A phenylalanine on a loop of the anti-anti-sigma factor from Betaproteobacteria marks one end of the site considered here, which continues across an acidic loop to neighbouring helices. The binder is an antibody Fv. All structures and binding outcomes are computed, not measured.

Target sequence: MPVSEKTRDGGKVLCINGGMTIFEAVELREQLSAALTAAPERLAVDLSGVEEIDTAGTQLLIALKRQAAKEGKALEYCLHSAAVLGVIDLLNLAGALGDPVLVASAG

Starting binder: VH: EVQLVQSGAEVKKPGESLRISCKGSGYNFTDGYMEWVRQMPGKGLEWMGDILPEFGVTTYSPSFQGHVTISADKSISTAYLQWSSLKASDTAMYYCARLDYDEYEMGTYWGQGTLVTVSS VL: DIVMTQTPLSLPVTPGEPASISCKSSQSLRYKSNGVNMLTWYLQKPGQSPQLLIYWASNRASGVPDRFSGSGSGTDFTLKISRVEAEDVGVYYCQNVKGLLHTFGQGTKLEIK

Backbone model:
């Protein structure tokens, strides 16, 4: 199961485990997008189990933040693996993932 | 059949803006990476960056970040490479390339190239 | 940045003889989750766009002659041509397609001597 659930502080937290790469991206998008839509006002996602991440995974994280903003919901990435932190540092994405940021989008 | 058709050759002066295009057909535009590759005269291939149209976000090589803009319009299956101010050193052949993935195989497809000449 | 280093940069070969090109990456190209080595090999013939030869380090693309083979894992990869033919002339590139930055090697120019 690439996505699992746990309870923290009385709320549900989705945990991503394993890869966030082009190989998993479609399935992850479907699961996480549906979970965000089903959430009444907020969703927390734990990224500490993400062992590998590529451009597809990175773009998915950004796309989910955009979806949350459009649906008026709070999305939080609450823990980060070394792999995810490395991507954030390499791409200078701390602002984009911590706060809503308009990245250069398709024209 | 998968085809990537690029816009025609350009002759420009330093300081001018330019947008070149790469239109794809024969495949699902959103299922893979669309990449831009530079080849300076007599030199090798240089990866400039990509866009994964499914998510609408771009990634740039550090060597090109801030110097070019990559974008796409899903409604017409077209990717773009854009300069706000060209330099003579931008003279090169520019290719778009598509990387298609599934869990069992990968394919790549290349446009015919767009020659951009920047000279005073 | 992942650096891709090809050797040799120039490869003169007698027709009918084997050829071997090395590609080394500064970081592993292997995904642990599925074991796939995210390396491609291309041939760019004179005046043409690059064409795919090998994907995932060892898989021959459709239509590529079986005299081409790829091997290697992690950081060390090799492209072999068992018997070089005149049509094999051109520049060979490896490309990393793992992660965020999909960098190319410098290229290896194969020539008939």
């Amino acid at each position: 199961m690439p996505v699992s659930e746990k309870t923290r502080d009385g709320g549900k937290v989705l945990c991503i485990n394993g890869g966030m790469t082009i190989f998993e991206a479609v399935e992850l998008r479907e699961q996480l997008s549906a979970a965000l839509t089903a959430a009444p006002e907020r969703l927390a996602v734990d990224l500490s189990g993400v062992e590998e991440i590529d451009t597809a995974g990175t773009q998915l994280l950004i796309a989910l933040k955009r979806q949350a903003a459009k649906e008026g919901k709070a999305l939080e990435y609450c823990l980060h693996s070394a792999a995810v932190l490395g991507v954030i540092d390499l791409l200078n994405l701390a602002g984009a993932l911590g706060d809503p940021v308009l990245v250069a989008s398709a024209g | 059949e998968v085809q990537l058709v690029q816009s025609g050759a350009e002759v420009k002066k330093p300081g001018e803006s330019l947008r070149i295009s790469c239109k794809g057909s024969g495949y699902n535009f959103t299922d893979g990476y669309m990449e831009w590759v530079r080849q300076m005269p007599g030199k090798g291939l240089e990866w400039m960056g990509d866009i994964l149209p499914e998510f609408g976000v771009t990634t740039y090589s550090p060597s090109f970040q801030g110097h070019v803009t990559i974008s796409a319009d899903k409604s017409i299956s077209t990717a773009y490479l854009q300069w706000s101010s060209l330099k003579a050193s931008d003279t090169a052949m520019y290719y778009c390339a598509r990387l298609d993935y599934d869990e069992y195989e990968m394919g790549t497809y290349w446009g015919q190239g767009t020659l951009v000449t920047v000279s005073s | 940045d992942i650096v891709m280093t090809q050797t040799p940069l120039s490869l003169p070969v007698t027709p009918g003889e084997p050829a071997s090109i090395s590609c080394k990456s500064s970081q592993s190209l292997r995904y642990k989750s599925n074991g796939v080595n995210m390396l491609t090999w291309y041939l760019q013939k004179p005046g043409q766009s690059p064409q795919l030869l090998i994907y995932w380090a060892s898989n021959r693309a459709s239509g590529v002659p079986d005299r081409f083979s790829g091997s290697g894992s992690g950081t060390d990869f090799t492209l072999k041509i068992s018997r070089v033919e005149a049509e094999d002339v051109g520049v060979y590139y490896c490309q990393n397609v793992k992660g965020l930055l999909h960098t190319f090697g410098q290229g290896t120019k194969l020539e008939i001597k």

Numbering is sequential along each chain. Binder residues are labelled heavy or light, and unlabelled residues belong to the target. Initially, light Y31, light M38 and light W56 surround the phenylalanine, F23. Light L100 rests against D54, V87 and L91, while heavy F55 lies among A25, R29, A56, Q59, L60 and A63. Each trial applies replacements to the best design so far, the incumbent, and is judged against it.

## Trial 1

If heavy F55R + light Y31Q + light L101D is made, binding is predicted to be far poorer. No reliable pose emerges. The replacements remove the rings lying against L60 and F23 and put a carboxylate where leucine met L90. Lost hydrophobic contact is a plausible cause, and the starting design stays.

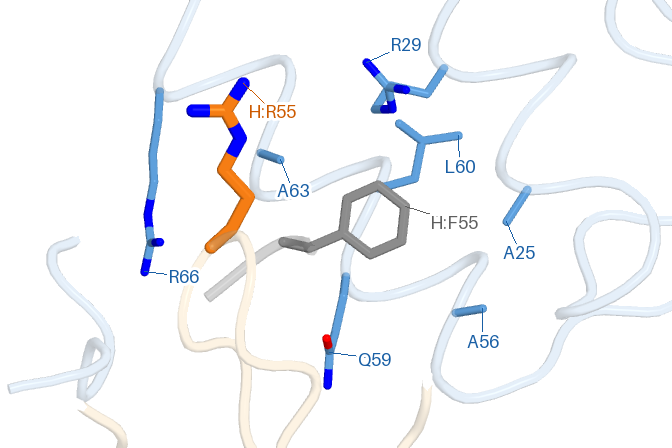
Heavy F55R overlaid on the earlier pose near R29, Q59 and L60, with the old side chain gray, the new one orange and target residues blue. These views use one predicted model apiece and draw its polar contacts as dashes; only those that persist from model to model count as bonds in the text.

## Trial 2

The heavy F55Y + heavy G56W form is predicted to grip about as tightly as the incumbent, which is retained. The pose shifts, and heavy Y55 leaves A25 and R29 for I62 and R66. Heavy Y33 trades its hydrogen bond with D54 for bonds to T55, while the tryptophan finds no stable partner. Gains and losses appear to cancel.

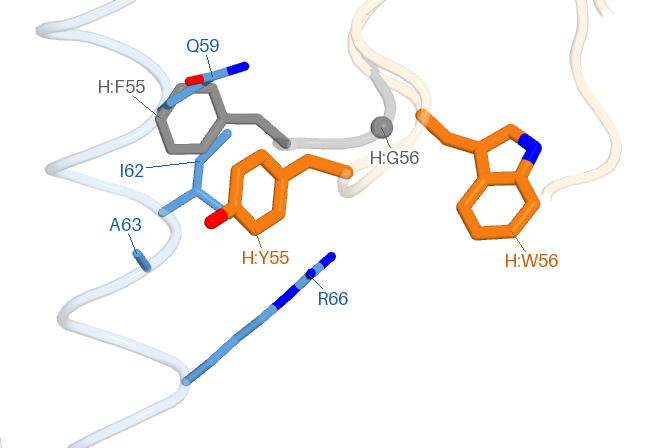
Heavy F55Y + heavy G56W near I62 and R66, with the old binder overlaid on the new pose.

## Trial 3

In a word, the prediction for heavy F55Y + light L101Y is neutral. Heavy Y55 keeps much of the phenylalanine's packing and hydrogen-bonds to the A25 backbone. Light Y101 contacts L91 instead of L90, and heavy L52 loses I22. Tyrosine seems tolerated at both positions, but the pair is not adopted.

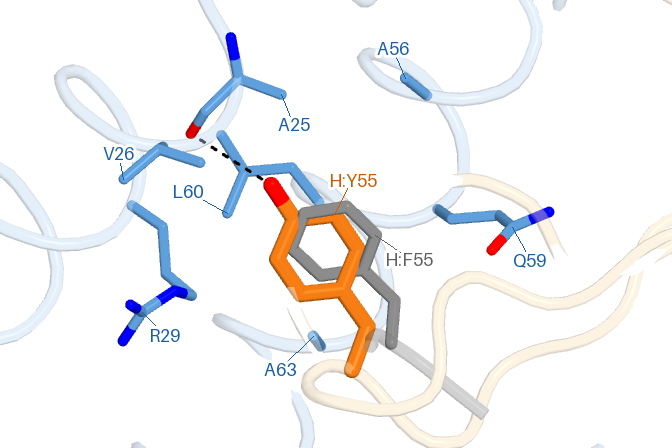
Heavy F55Y beside A25, R29, Q59 and L60.

## Trial 4

Carrying heavy V57Y + light Y31H, the binder has a weaker predicted interaction than the incumbent and is discarded. It cannot be placed with confidence. Heavy V57 had fitted against Q59 and I62, where tyrosine may be too bulky. Histidine may also be too short to reproduce the hydrogen bond from light Y31 to D54.

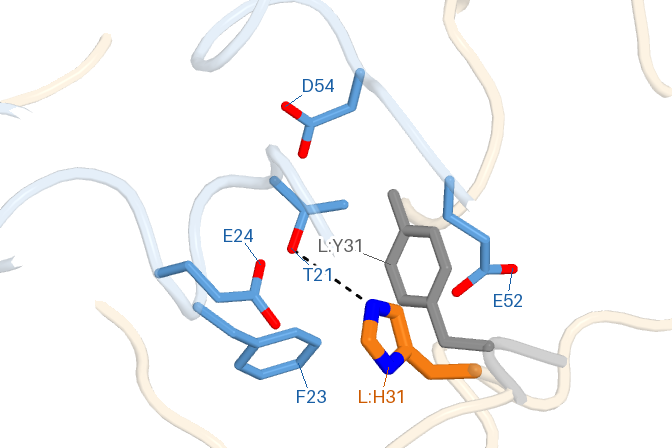
Light Y31H beside T21, F23, E52 and D54.

## Trial 5

The binder with heavy G56F + light G99M is a weaker predicted hit than the incumbent and is dropped. Both glycines only grazed the target. Heavy F56 now hydrogen-bonds to R66 through its backbone, and light M99 brushes T55. These contacts do not explain the decline, although the loops may need glycine's conformational freedom.

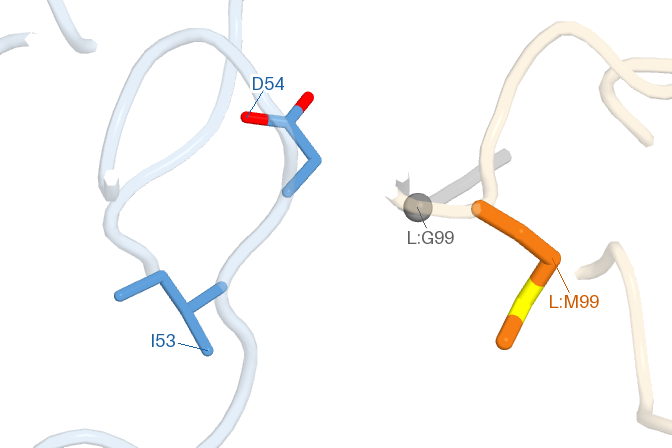
Light G99M beside I53 and D54.

## Trial 6

If heavy F55Y + heavy E103R + light L100I is made, binding is expected to be better, and this variant becomes the incumbent. Light I100 gives up the leucine's backbone hydrogen bond to T55 but extends its packing to T55 and L90, suggesting that the branched shape suits this largely nonpolar patch. Heavy Y55 packs less widely than phenylalanine but hydrogen-bonds to R29 and, through its backbone, R66. Heavy R103, like the glutamate before it, has no persistent contact. No single replacement can be credited.

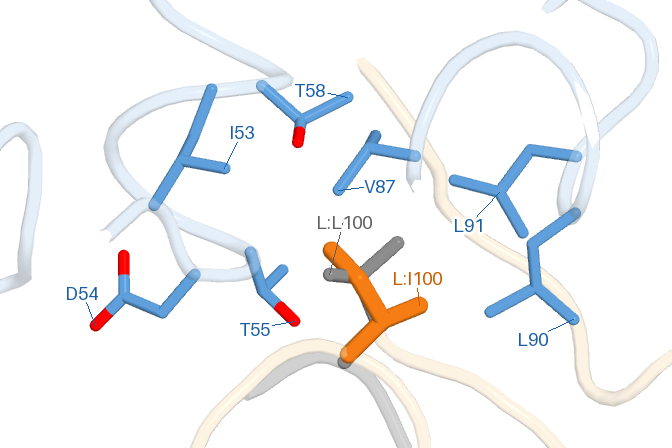
Light L100I among D54, T55, V87, L90 and L91.

## Trial 7

The heavy Y55K + light I100T form is predicted to grip far less tightly and is rejected. Its pose is uncertain. Lysine would bring positive charge where tyrosine bonded to R29 and R66, and threonine would offer V87, L90 and L91 less nonpolar surface. Either could contribute.

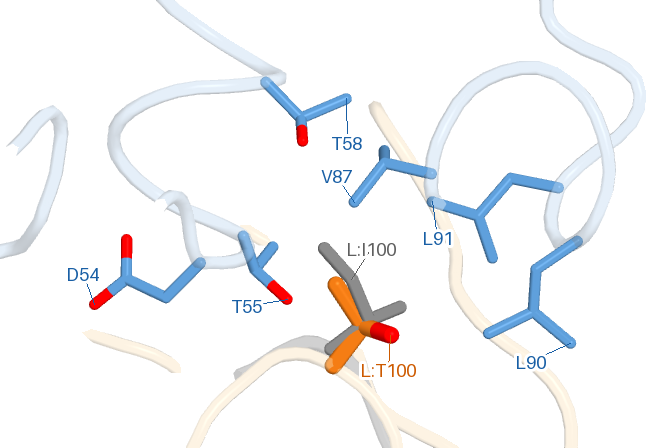
Light I100T beside V87, L90 and L91.

## Trial 8

Summed up in a word, heavy L52F + light I100T is computed to be worse, so the incumbent stands. Heavy F52 contacts Q59 as leucine did. Light T100 keeps D54 and T55 but loses V87, L90 and L91, which makes the vacated hydrophobic patch the likelier explanation.

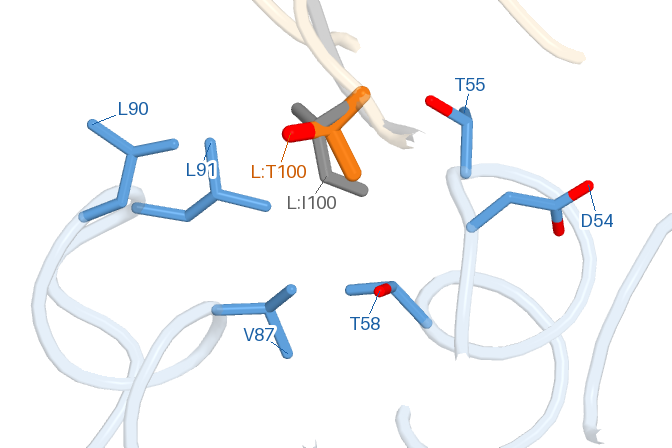
Light I100T with D54, T55, V87, L90 and L91.

## Trial 9

With light Y31W + light I100T, the modelled interaction is far weaker, and neither replacement is kept. No dependable pose is available. Tryptophan lacks the hydroxyl of light Y31, which bonded to D54, and may crowd T21, F23 and E52. This could compound the packing loss seen with threonine in trial 8.

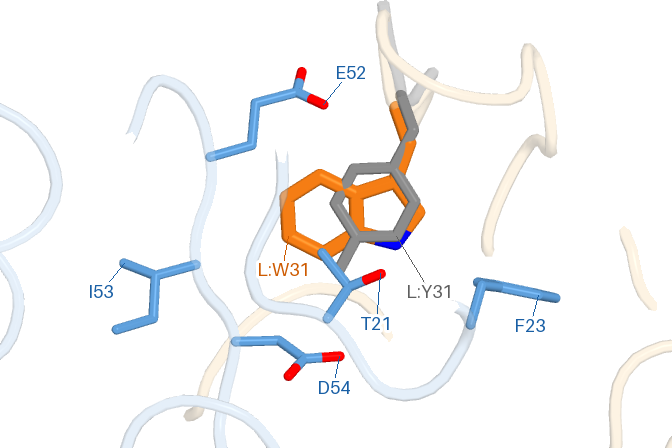
Light Y31W beside T21, F23, E52 and D54.

## Trial 10

The binder with heavy L52F + light I100G is a far weaker predicted hit and is set aside, its placement unresolved. It differs from the trial 8 variant only in having glycine for threonine. The steeper decline therefore suggests that even a small side chain against D54 and T55 is preferable to none.

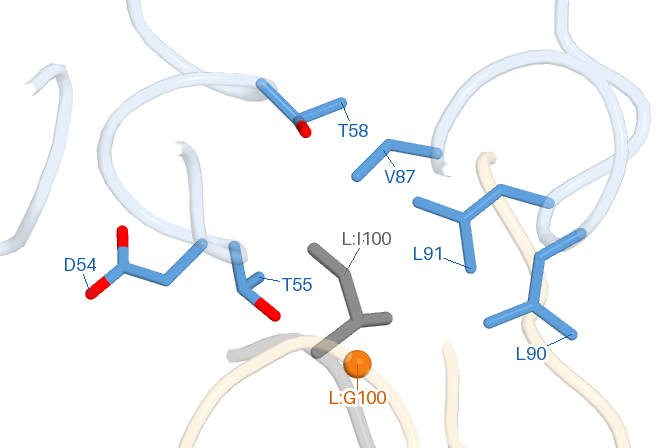
Light I100G beside D54, T55 and L90.

## Trial 11

If heavy Y33L + heavy T58Y + light V36F is made, binding is expected to be comparable, leaving the incumbent in place. Heavy L33 loses the hydrogen bond to the A56 backbone and scarcely reaches T55. Heavy Y58 merely skims L91, and light F36 meets F23 as valine did. A new salt bridge between heavy R103 and E27 may offset the losses.

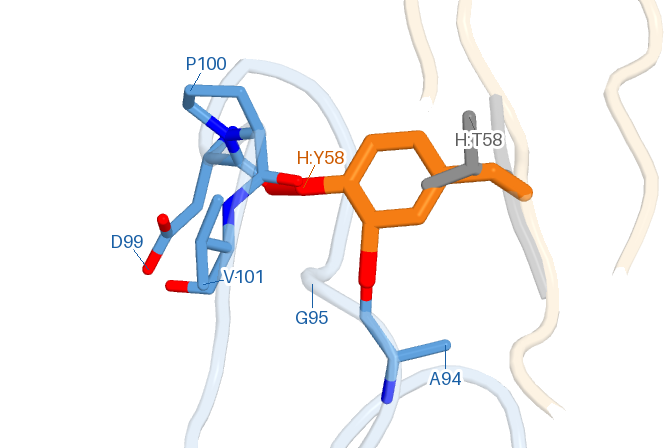
Heavy T58Y with A94, G95 and D99, the old binder overlaid on the new pose.

## Trial 12

The heavy Y33E + light N34S form is predicted to grip far more tightly and becomes the incumbent. Heavy E33 stays against T55 without the tyrosine's bond to A56, and light S34 settles against F23, which asparagine hardly reached. Elsewhere, heavy E54 forms a salt bridge with R66 as heavy Y55 loses its backbone bond there, and heavy V57 moves from I62 to L91 and L93. The smaller side chains may let the interface reseat, though their contributions are not separated.

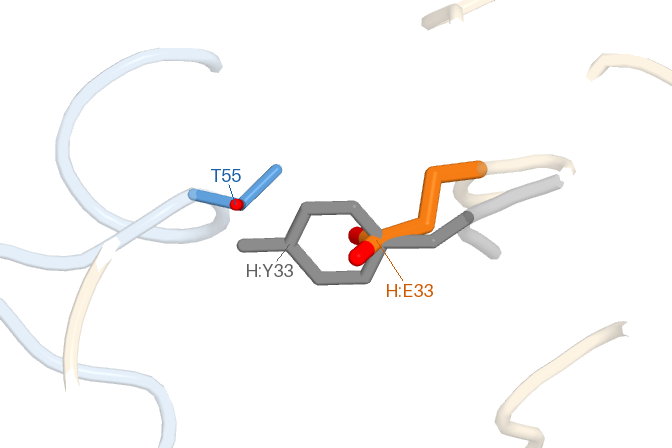
Heavy Y33E beside T55, with the old binder overlaid on the new pose.

## Trial 13

For heavy L52I + light R30Q, the one-word prediction is neutral, and the incumbent remains. Isoleucine preserves leucine's contacts with T55 and Q59, as might be expected of an isomer. Light Q30, like the arginine it replaces, is only marginally in touch with E52.

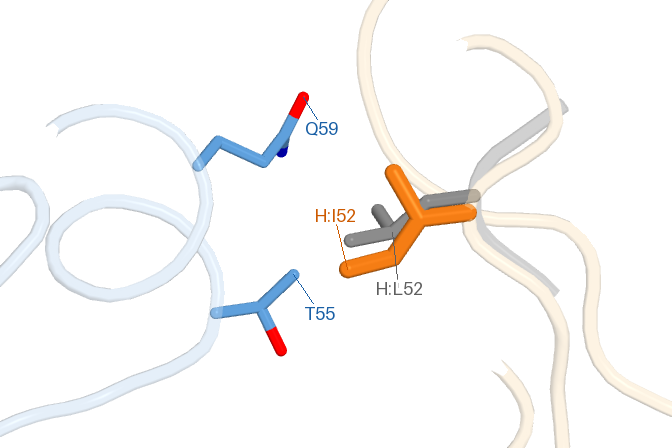
Heavy L52I beside T55 and Q59.

## Trial 14

Carrying heavy R103E + light S34Y + light V36K, the binder forms a far weaker predicted interaction and is rejected. In the incumbent, heavy R103 now lies against F23 and V26, and glutamate holds neither. Light Y34 adds contact with E24 and a hydrogen bond to the F23 backbone, and light K36 retains F23. However, the salt bridge from heavy E54 to R66 disappears. The heavy-chain losses may outweigh the new contacts.

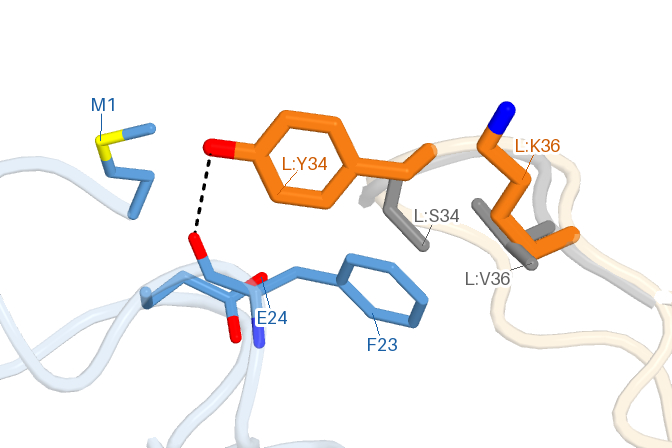
Light S34Y + light V36K beside F23 and E24.

## Trial 15

The binder with heavy T59E + light S34N is computed to be a far weaker hit and is not kept. Heavy E59 gains a hydrogen bond to T55 but loses L90 and places charge beside L91, probably an unfavourable exchange. The restored asparagine still meets F23. Heavy E54 loses R66 and heavy R103 loses V26, so the cause may extend beyond either position.

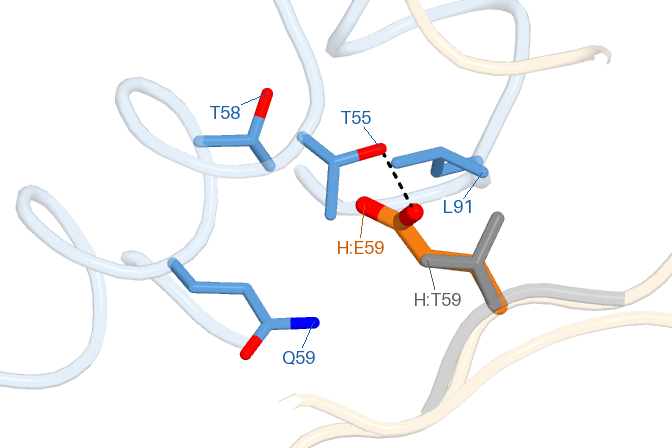
Heavy T59E near T55 and L91, with the old binder overlaid on the new pose.

## Trial 16

If heavy L52F + light I100P is made, predicted binding is far poorer, and the incumbent holds. Heavy F52 maintains contact with T55 and Q59, whereas light P100 keeps L90 but relinquishes D54, T55 and V87. Proline's constrained ring probably cannot span the surface that isoleucine covers.

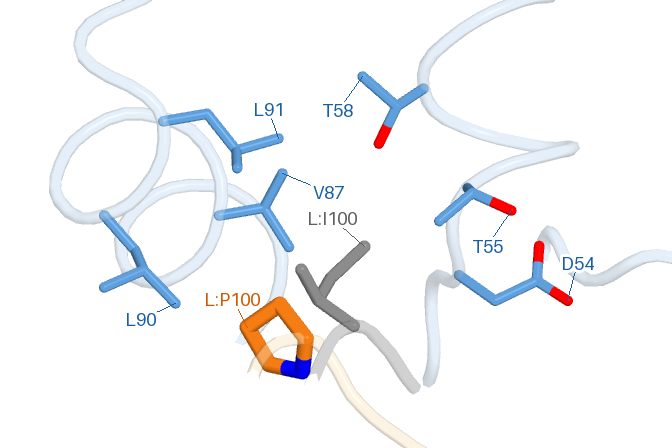
Light I100P beside D54, T55, V87 and L90.

## Trial 17

The heavy L52I + heavy D102T + light H102Y form is modelled to grip about as tightly as the incumbent and is not adopted. Heavy I52 again retains T55 and Q59. Heavy T102 only grazes I22, as aspartate did, and light Y102 just reaches T55, suggesting that both are peripheral.

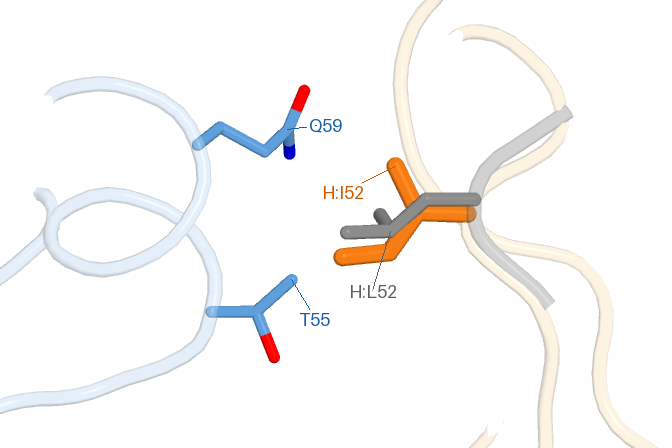
Heavy L52I with T55 and Q59.

## Trial 18

In a word, heavy E33S + heavy Y55F + light V36K is predicted to be worse, and the incumbent is unchanged. Serine largely loses the glutamate's contact with T55. Heavy F55 exchanges Q59 for A63, light K36 stays against F23, and heavy R103 releases V26. Thinner packing at T55 and V26 may account for the decline.

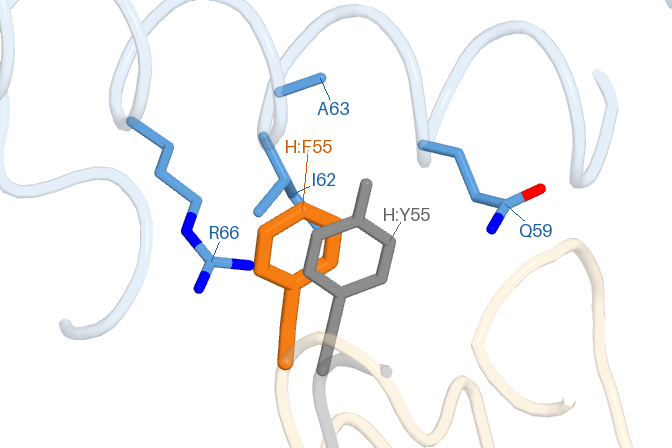
Heavy Y55F beside Q59, I62, A63 and R66.

## Final design and site preferences

The best design is that of trial 12, carrying heavy Y33E + heavy F55Y + heavy E103R + light N34S + light L100I. Its predicted binding is far better than that of the start, and its interface is modelled with moderate confidence.

Final binder: VH: EVQLVQSGAEVKKPGESLRISCKGSGYNFTDGEMEWVRQMPGKGLEWMGDILPEYGVTTYSPSFQGHVTISADKSISTAYLQWSSLKASDTAMYYCARLDYDRYEMGTYWGQGTLVTVSS VL: DIVMTQTPLSLPVTPGEPASISCKSSQSLRYKSSGVNMLTWYLQKPGQSPQLLIYWASNRASGVPDRFSGSGSGTDFTLKISRVEAEDVGVYYCQNVKGILHTFGQGTKLEIK

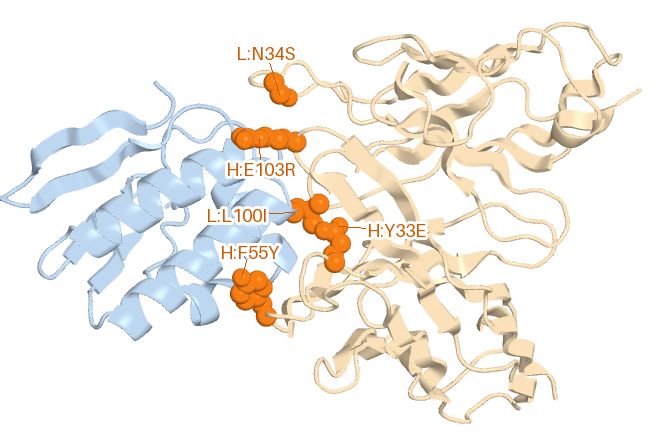
The final complex, with the target pale blue, the binder pale orange and side chains that differ from the start as orange spheres.

Because replacements are made in groups, preferences at single positions remain inferences. Around F23, the predictions favor an enclosure of light Y31, light V36, light M38 and light W56, completed by a small light S34 and a long heavy R103 that also reaches V26. Nearby, light K32 pairs with E51. They favor isoleucine at light position 100, bridging D54 and T55 to V87 and L90, with compact, uncharged heavy V57 and heavy T59 covering the adjacent leucines. T55 is suited by glutamate at heavy position 33 and either leucine or isoleucine at heavy position 52. Near I62 and R66, the preference is for an aromatic ring at heavy position 55 beside acidic heavy E54.

Predicted binding falls in variants that replace light Y31, put threonine, glycine or proline at light position 100, or introduce charge at heavy positions 55 and 59 or light positions 36 and 101. Overall, the predictions favor close nonpolar packing over F23 and the leucine patch, with salt bridges to E51 and R66 on either side.